Scientist: A lysine on a short loop between two strands marks this site on ShcA, a type III secretion chaperone from Pseudomonas.

The target sequence is: MSSLFYKTLLDDFSRSMEMHALVFDDKGACNLIIDKAFALTLLRDDTHQRLLLIGLLEPHEDLPLQRLLAGALNPLVNAGPGIGWDDQSGLYHAYQSIPREKVSVEMLKLEIAGLVEWMRCWREART

The starting minibinder, 78 residues long, is: SGKIGQLPYEQILRTMATDEYMLVIVEQGGREFLIVQMADDDDNVRVVELPTPEERERAREIVRREQIAYQRELRARQ

The predicted pose of the binder on its target:
């Protein structure tokens, strides 16, 4: 799949959100701040033909690990994003993926909104 | 209300936000920076380079402490 597809995707997404053009960097990443409150990275995964959405989660004083594992590790309940520990940052990351064949401006909007809402609940300990 | 901005850095290492400000630690080319943005003033943004391990650890501790304090404040409002 060509870089033209993803360039066109971000151009169309940026236009629909009435903002300046977003771009992927030379590592295939686009780092976003949403509502001045949520850090989210769009990452091209050309090897597995998908677009990743990766949310950076804040530490919790009382980390609800059992709730995280129940929701994140049981895909049959479709309970939310996958959760992983990132050794480099020392933080949990929340992630979703969109298969390349399903990537569209509307799908991206829906997935971003859903991930941000999940991250808001995480911040407020409602996951 | 869904405002989106792009950060021109390679990686976001830490983040926290309150209703008054946002703290972000970012990485670019092996260099780390603390970004402080006030919620009520889009032009009030400070970027402070963190050149030493001691400064990097201090910034991470600040973000952690501020996040914990804000989470306790949110629980108290409920």
């Amino acid at each position: 799949m060509s870089s033209l597809f993803y360039k066109t995707l971000l151009d169309d997404f940026s236009r629909s959100m009435e903002m300046h053009a977003l771009v992927f960097d030379d590592k295939g990443a686009c780092n976003l701040i949403i509502d001045k409150a949520f850090a989210l990275t769009l990452l091209r995964d050309d090897t597995h033909q998908r677009l990743l959405l990766i949310g950076l989660l804040e530490p919790h004083e009382d980390l609800p690990l059992q709730r995280l594992l129940a929701g994140a590790l049981n895909p049959l309940v479709n309970a939310g994003p996958g959760i992983g520990w990132d050794d480099q940052s020392g933080l949990y990351h929340a992630y979703q993926s969109i298969p390349r064949e399903k990537v569209s401006v509307e799908m991206l909007k829906l997935e971003i909104a859903g991930l941000v809402e999940w991250m808001r609940c995480w911040r407020e300990a409602r996951t | 209300s869904g405002k989106i901005g792009q950060l021109p850095y390679e990686q976001i290492l830490r983040t926290m936000a309150t209703d008054e400000y946002m703290l972000v630690i970012v990485e670019q080319g092996g260099r780390e920076f603390l970004i402080v943005q006030m919620a009520d003033d889009d032009d009030n943004v400070r970027v402070v380079e963190l050149p030493t391990p001691e400064e990097r650890e201090r910034a991470r501790e600040i973000v952690r402490r501020e996040q914990i304090a804000y989470q306790r404040e949110l629980r108290a409002r409920q």

Colleague: All the structures and binding effects here are computed, and only experiments could confirm them. The starting design has no reliably predicted position on the target.

Scientist: The first round is Q67E, in the binder's helix. How does it fare?

Colleague: It is predicted to bind worse than the start. A neutral amide becomes a negative carboxylate, but neither design docks convincingly, so no contact explains the drop. The start remains the current lead.

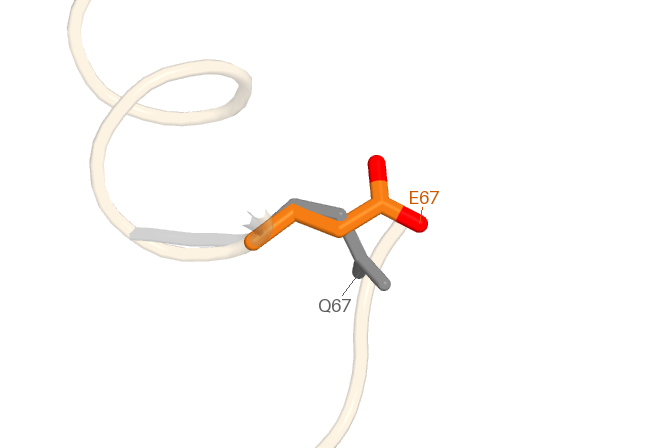
Q67E, with the old binder laid onto the new pose, the old side chain gray and the new one orange; target residues, blue in close-ups, are too distant to appear. These views use one predicted model apiece and draw its polar contacts as dashes; the text follows the consensus of the predictions, so the two can differ.

Scientist: What about Q37R, in the binder's fourth strand?

Colleague: That is also a poorer predicted binder, and it is dropped. Arginine adds length and positive charge, but with the binder's placement still uncertain, its partners are unknown.

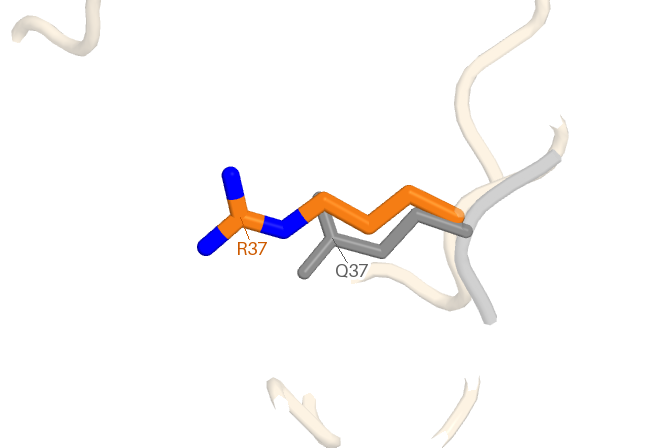
Q37R, with the old binder laid onto the new pose and no target residue near enough to draw.

Scientist: And Q71D, back in the helix?

Colleague: It is predicted to bind worse, so the current lead stays. Aspartate generally suits a helix less well than glutamine does, though without a dependable pose that is only a possible reason.

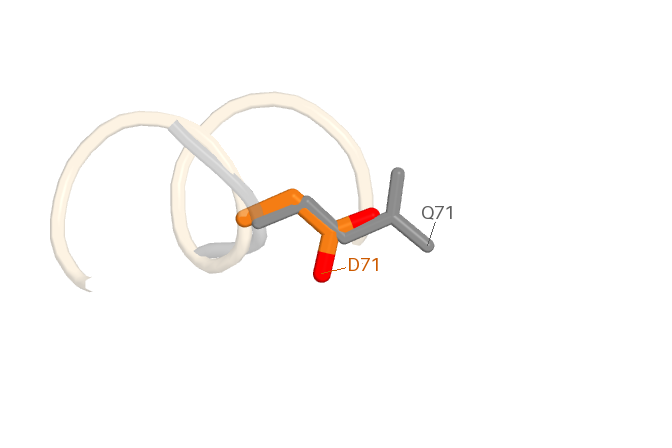
Q71D, with the old binder superimposed on the new pose and no target residue within drawing range.

Scientist: Next is Q11L, in the second strand.

Colleague: This variant is a poorer predicted binder than the start and is set aside. Leucine trades hydrogen bonding ability for a hydrophobic surface, but the complex is again too uncertain to interpret.

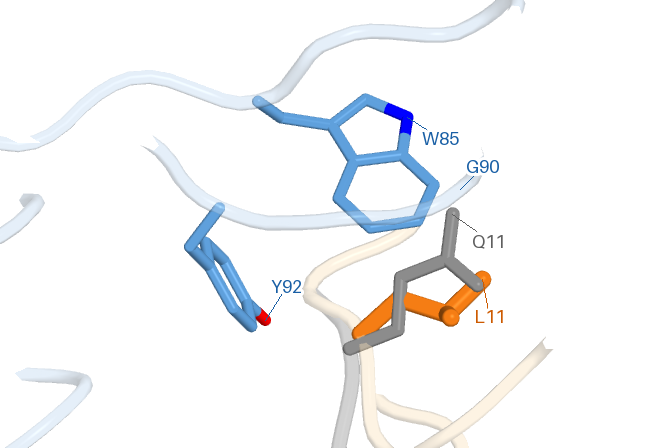
Q11L, with the old binder laid onto the new pose, beside target Trp85, Gly90 and Tyr92.

Scientist: What does I4L do in the first strand?

Colleague: Predicted binding is about the same, and binder Ile4 stays. The two side chains are equally large and differ in branching, and neither gives this design a trustworthy pose.

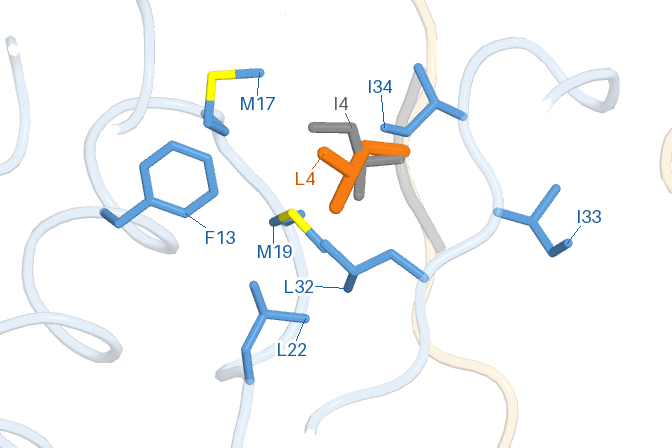
I4L among target residues including Phe13, Met19, Leu32 and Ile34.

Scientist: And G5I, one position along?

Colleague: It is predicted to bind far better and becomes the current lead. The binder now takes up a well-defined position, with the backbone of its Ile5 hydrogen bonded to the backbone of target Ile33, as in paired strands. Glycine has the same backbone groups, so the benefit is probably one of shape. Glycine is very flexible, whereas isoleucine, branched at its beta carbon, favors the extended conformation that strand pairing needs.

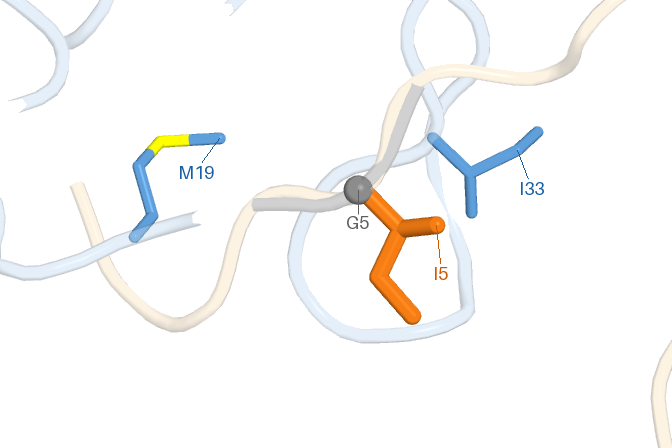
G5I with target Met19 and Ile33.

Scientist: On that background, how does Q11R compare?

Colleague: It comes out roughly level in predicted binding, so binder Gln11 is retained. Glutamine rests against target Gln88 and hydrogen bonds to it. Arginine does both and adds a salt bridge to target Asp86. The cost of ordering a long side chain and stripping water from the charges may cancel that gain.

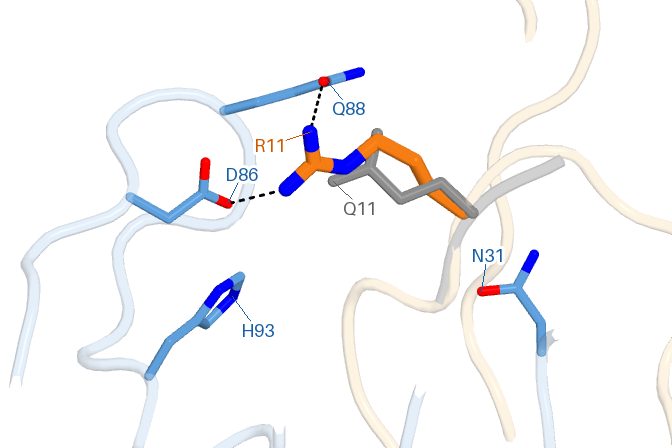
Q11R with target Asn31, Asp86, Gln88 and His93.

Scientist: The next substitution is E10N, also in the second strand.

Colleague: That is predicted to bind worse and is not kept. Either residue hydrogen bonds through its backbone to target Asn31. Elsewhere, binder Met22 gains contact with target Phe38, while binder Arg64 loses contact with target Pro59. The binder may have shifted a little, but these changes do not clearly explain the decline.

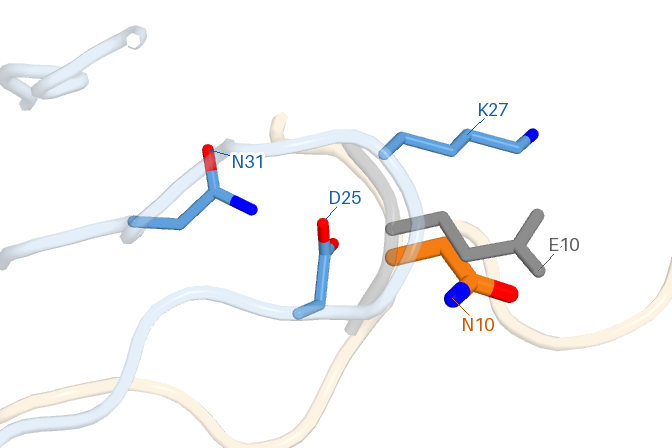
E10N with target Asp25, Lys27 and Asn31.

Scientist: What happens with G2M, in the loop at the binder's amino terminus?

Colleague: It is a better predicted binder, and the current lead now carries G2M and G5I. Glycine offers a backbone hydrogen bond to target Asp35. Methionine instead settles against target Met17, Ile34, Ile112 and Ala113. Its flexible, nonpolar side chain plausibly helps by covering a hydrophobic patch that glycine cannot reach.

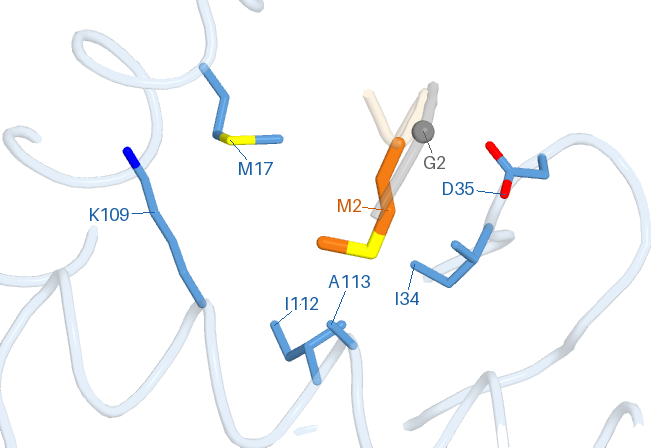
G2M with target Met17, Ile34, Asp35, Lys109, Ile112 and Ala113.

Scientist: Then comes D41P, in the loop after the fourth strand.

Colleague: This one is predicted to bind far worse, so binder Asp41 stays. The aspartate only grazes target Lys36, yet with proline the whole binder loses its defined placement. So light a contact hardly accounts for that. Proline restricts the backbone and lacks an amide hydrogen, so it may distort the loop.

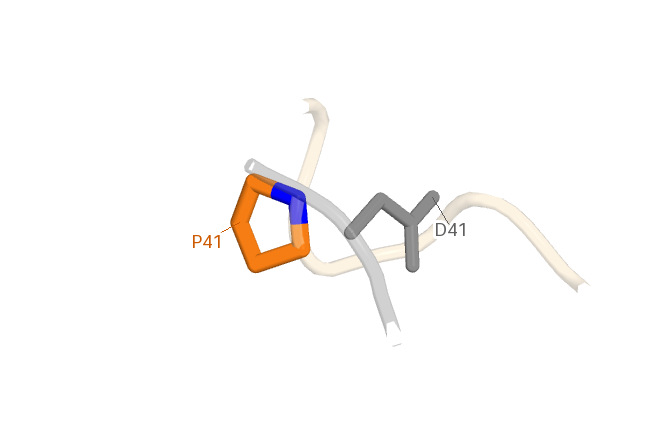
D41P, laid onto the earlier design's pose, with no target residue close enough to show.

Scientist: How about R14L, in the second strand?

Colleague: It is a poorer predicted binder than the current lead and is dropped. Both side chains lie against target Leu91, but only arginine also hydrogen bonds to the backbone of target Ser89. Leucine's side chain has no donor, and losing that bond is the likely cost.

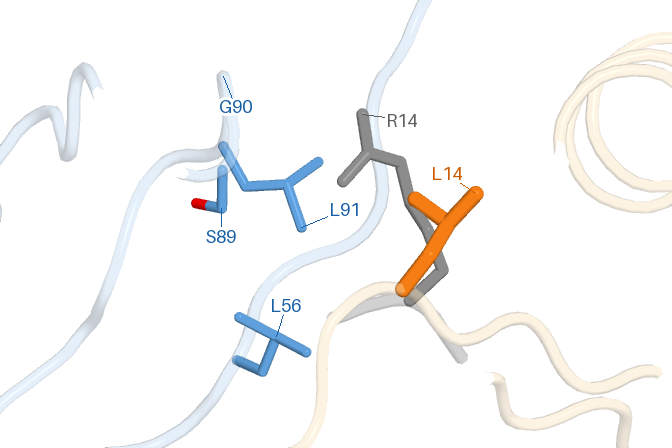
R14L with target Leu56, Ser89, Gly90 and Leu91.

Scientist: And its neighbor, L13Y?

Colleague: The tyrosine variant is predicted to bind far worse, so binder Leu13 remains. Leucine just brushes target Leu56, Ser89 and Leu91. Tyrosine presses against target Gln88 and Ser89 and hydrogen bonds to Gln88. Those contacts look helpful and do not explain the result, although the bulky ring might strain the fit.

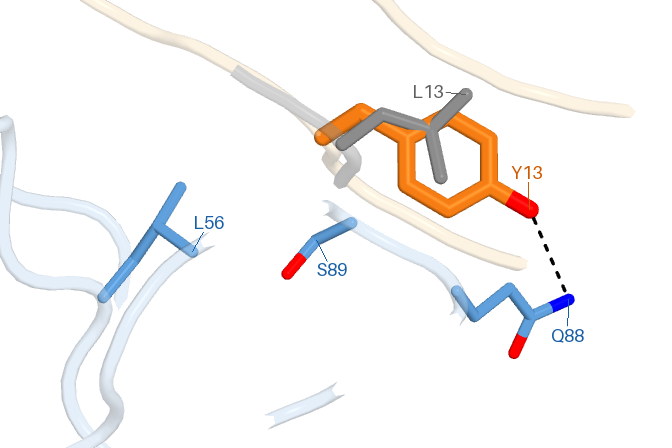
L13Y with target Leu56, Gln88 and Ser89.

Scientist: What does V24R do in the third strand?

Colleague: It gives a far poorer predicted binder, leaving the current lead unchanged. Binder Val24 makes only glancing contact with target Ile33, and with arginine no reliable complex emerges. A long, charged side chain probably fits badly beside that hydrophobic residue, or disturbs the binder's own packing.

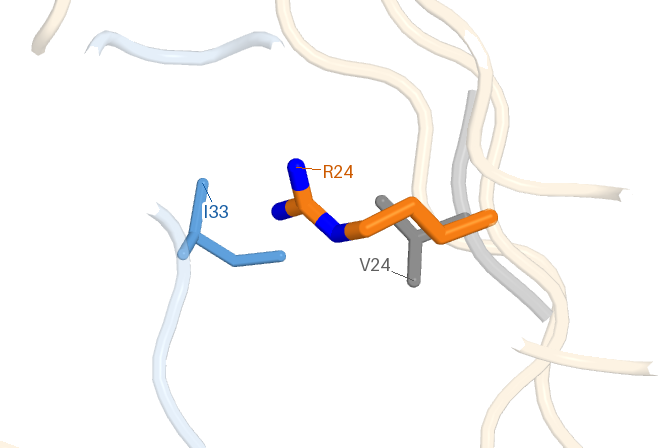
V24R, laid onto the earlier design's pose, with target Ile33.

Scientist: The next round returns to the helix with Q67A.

Colleague: It is predicted to bind better and joins G2M and G5I in the current lead. Binder Gln67 leans on target Glu58, whereas alanine lightly meets target Pro59. Binder Gln71 also gains a hydrogen bond to the backbone of target Glu61. Small, helix-favoring alanine may let the helix sit more comfortably against this target loop. That would fit the setback with the larger glutamate in Q67E, though that design had no settled pose.

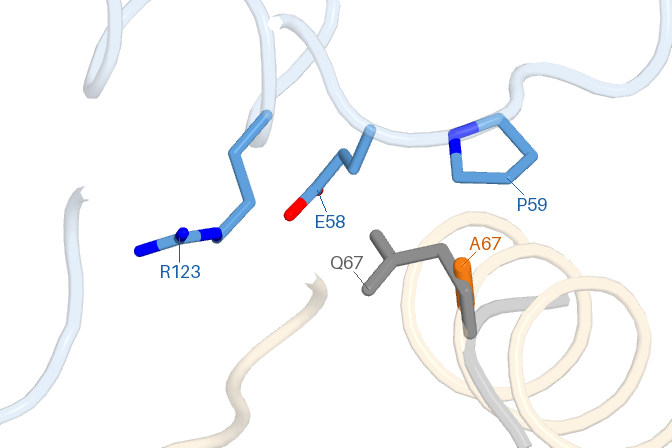
Q67A with target Glu58, Pro59 and Arg123.

Scientist: What about A39K, in the loop following the fourth strand?

Colleague: Predicted binding is essentially unchanged, and binder Ala39 is kept. The backbone hydrogen bond to target Lys36 persists. The new lysine also lies along target Lys36 and Ala37, and binder Ala67 picks up contact with target Glu58. The extra contact brings no evident benefit, which suggests this position works mainly through its backbone.

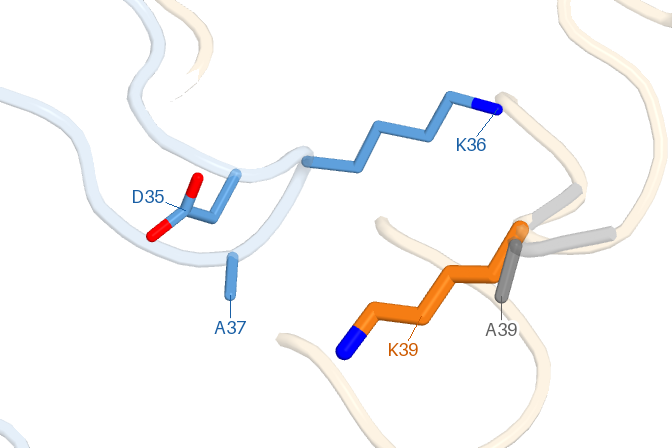
A39K with target Asp35, Lys36 and Ala37.

Scientist: And Q6W, in the first strand?

Colleague: That is a far poorer predicted binder, so binder Gln6 stays. Glutamine nestles among target Leu22, Cys30 and Leu32 while hydrogen bonding to the backbone of target Val23. With tryptophan, the binder no longer docks convincingly. Despite its nonpolar lining, this spot seems to need a slim side chain with a polar tip.

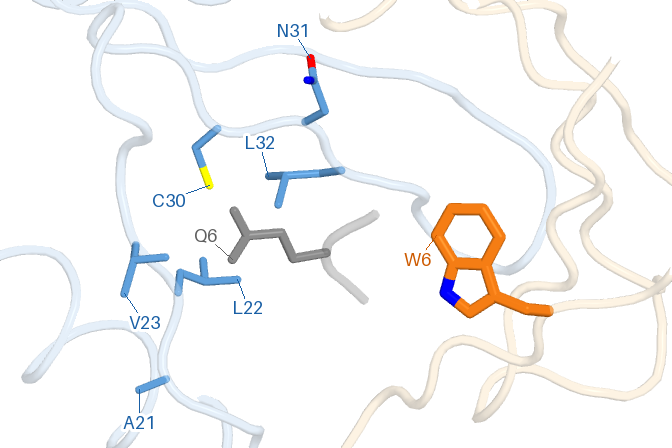
Q6W, laid onto the earlier design's pose, with target residues including Leu22, Val23, Cys30 and Leu32.

Scientist: How does A17D fare, in the second strand?

Colleague: It is predicted to bind far worse and is not carried forward. Both residues touch target Ala37. Aspartate forms a salt bridge with target Arg123 but also comes near the negative charge of target Glu58. Meanwhile, binder Thr15 loses contact with target Leu56, and binder Met22 with target Ala37 and Phe38. Repulsion and lost packing probably outweigh the salt bridge.

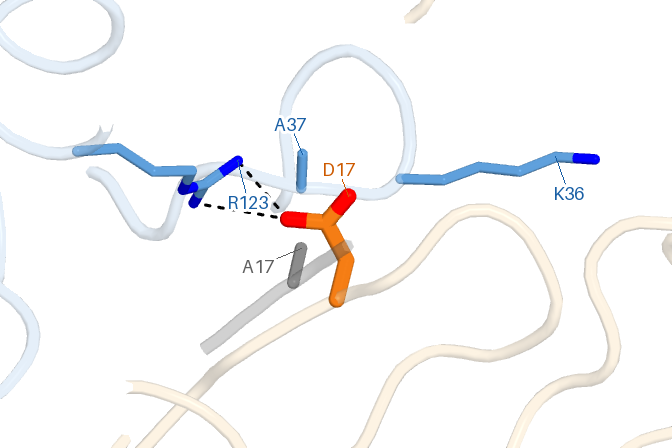
A17D with target Lys36, Ala37 and Arg123.

Scientist: Which design ranks highest overall?

Colleague: The one carrying G2M, G5I and Q67A. It is predicted to bind far better than the start, with a confidently modelled interface.

Its sequence is: SMKIIQLPYEQILRTMATDEYMLVIVEQGGREFLIVQMADDDDNVRVVELPTPEERERAREIVRREAIAYQRELRARQ

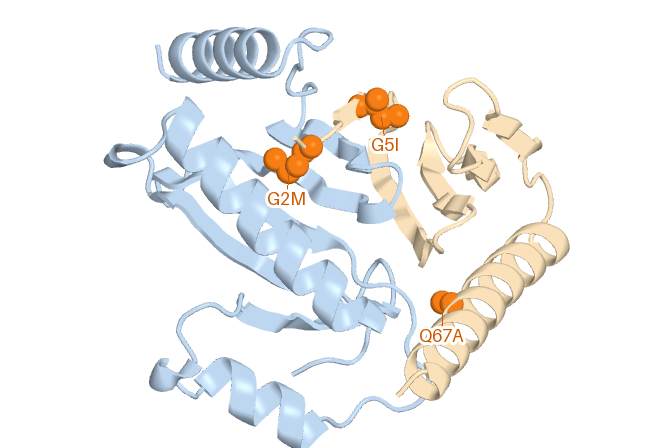
The final complex, with the target pale blue, the binder pale orange and the side chains changed by G2M, G5I and Q67A as orange spheres.

Scientist: So what does this target want from a binder?

Colleague: The predictions favor backbone pairing of binder Lys3, Ile5 and Leu7 with target Asp35, Ile33 and Asn31, supported by a strand-forming residue at binder position 5. Beside it, hydrophobic Met2 and Ile4 on the binder cover the nonpolar surface around target Ile34. Binder Ile12, Thr15 and Met22 extend the packing across the target's strands, while binder Gln6 and Arg14 supply polar tips that reach the target's backbone.

The loop lysine, target Lys36, takes a hydrogen bond from the backbone of binder Ala39 and a salt bridge from binder Asp42. Along the binder's helix, the models favor a small residue at position 67, with Gln71 and Arg72 engaging target Glu61.

On the binder, the predictions argue against large aromatic rings at positions 6 and 13, aspartate at 17, arginine at 24 and proline at 41, and less strongly against asparagine at 10 and leucine at 14. They favor a well-shaped backbone and fitted packing over simply adding another salt bridge.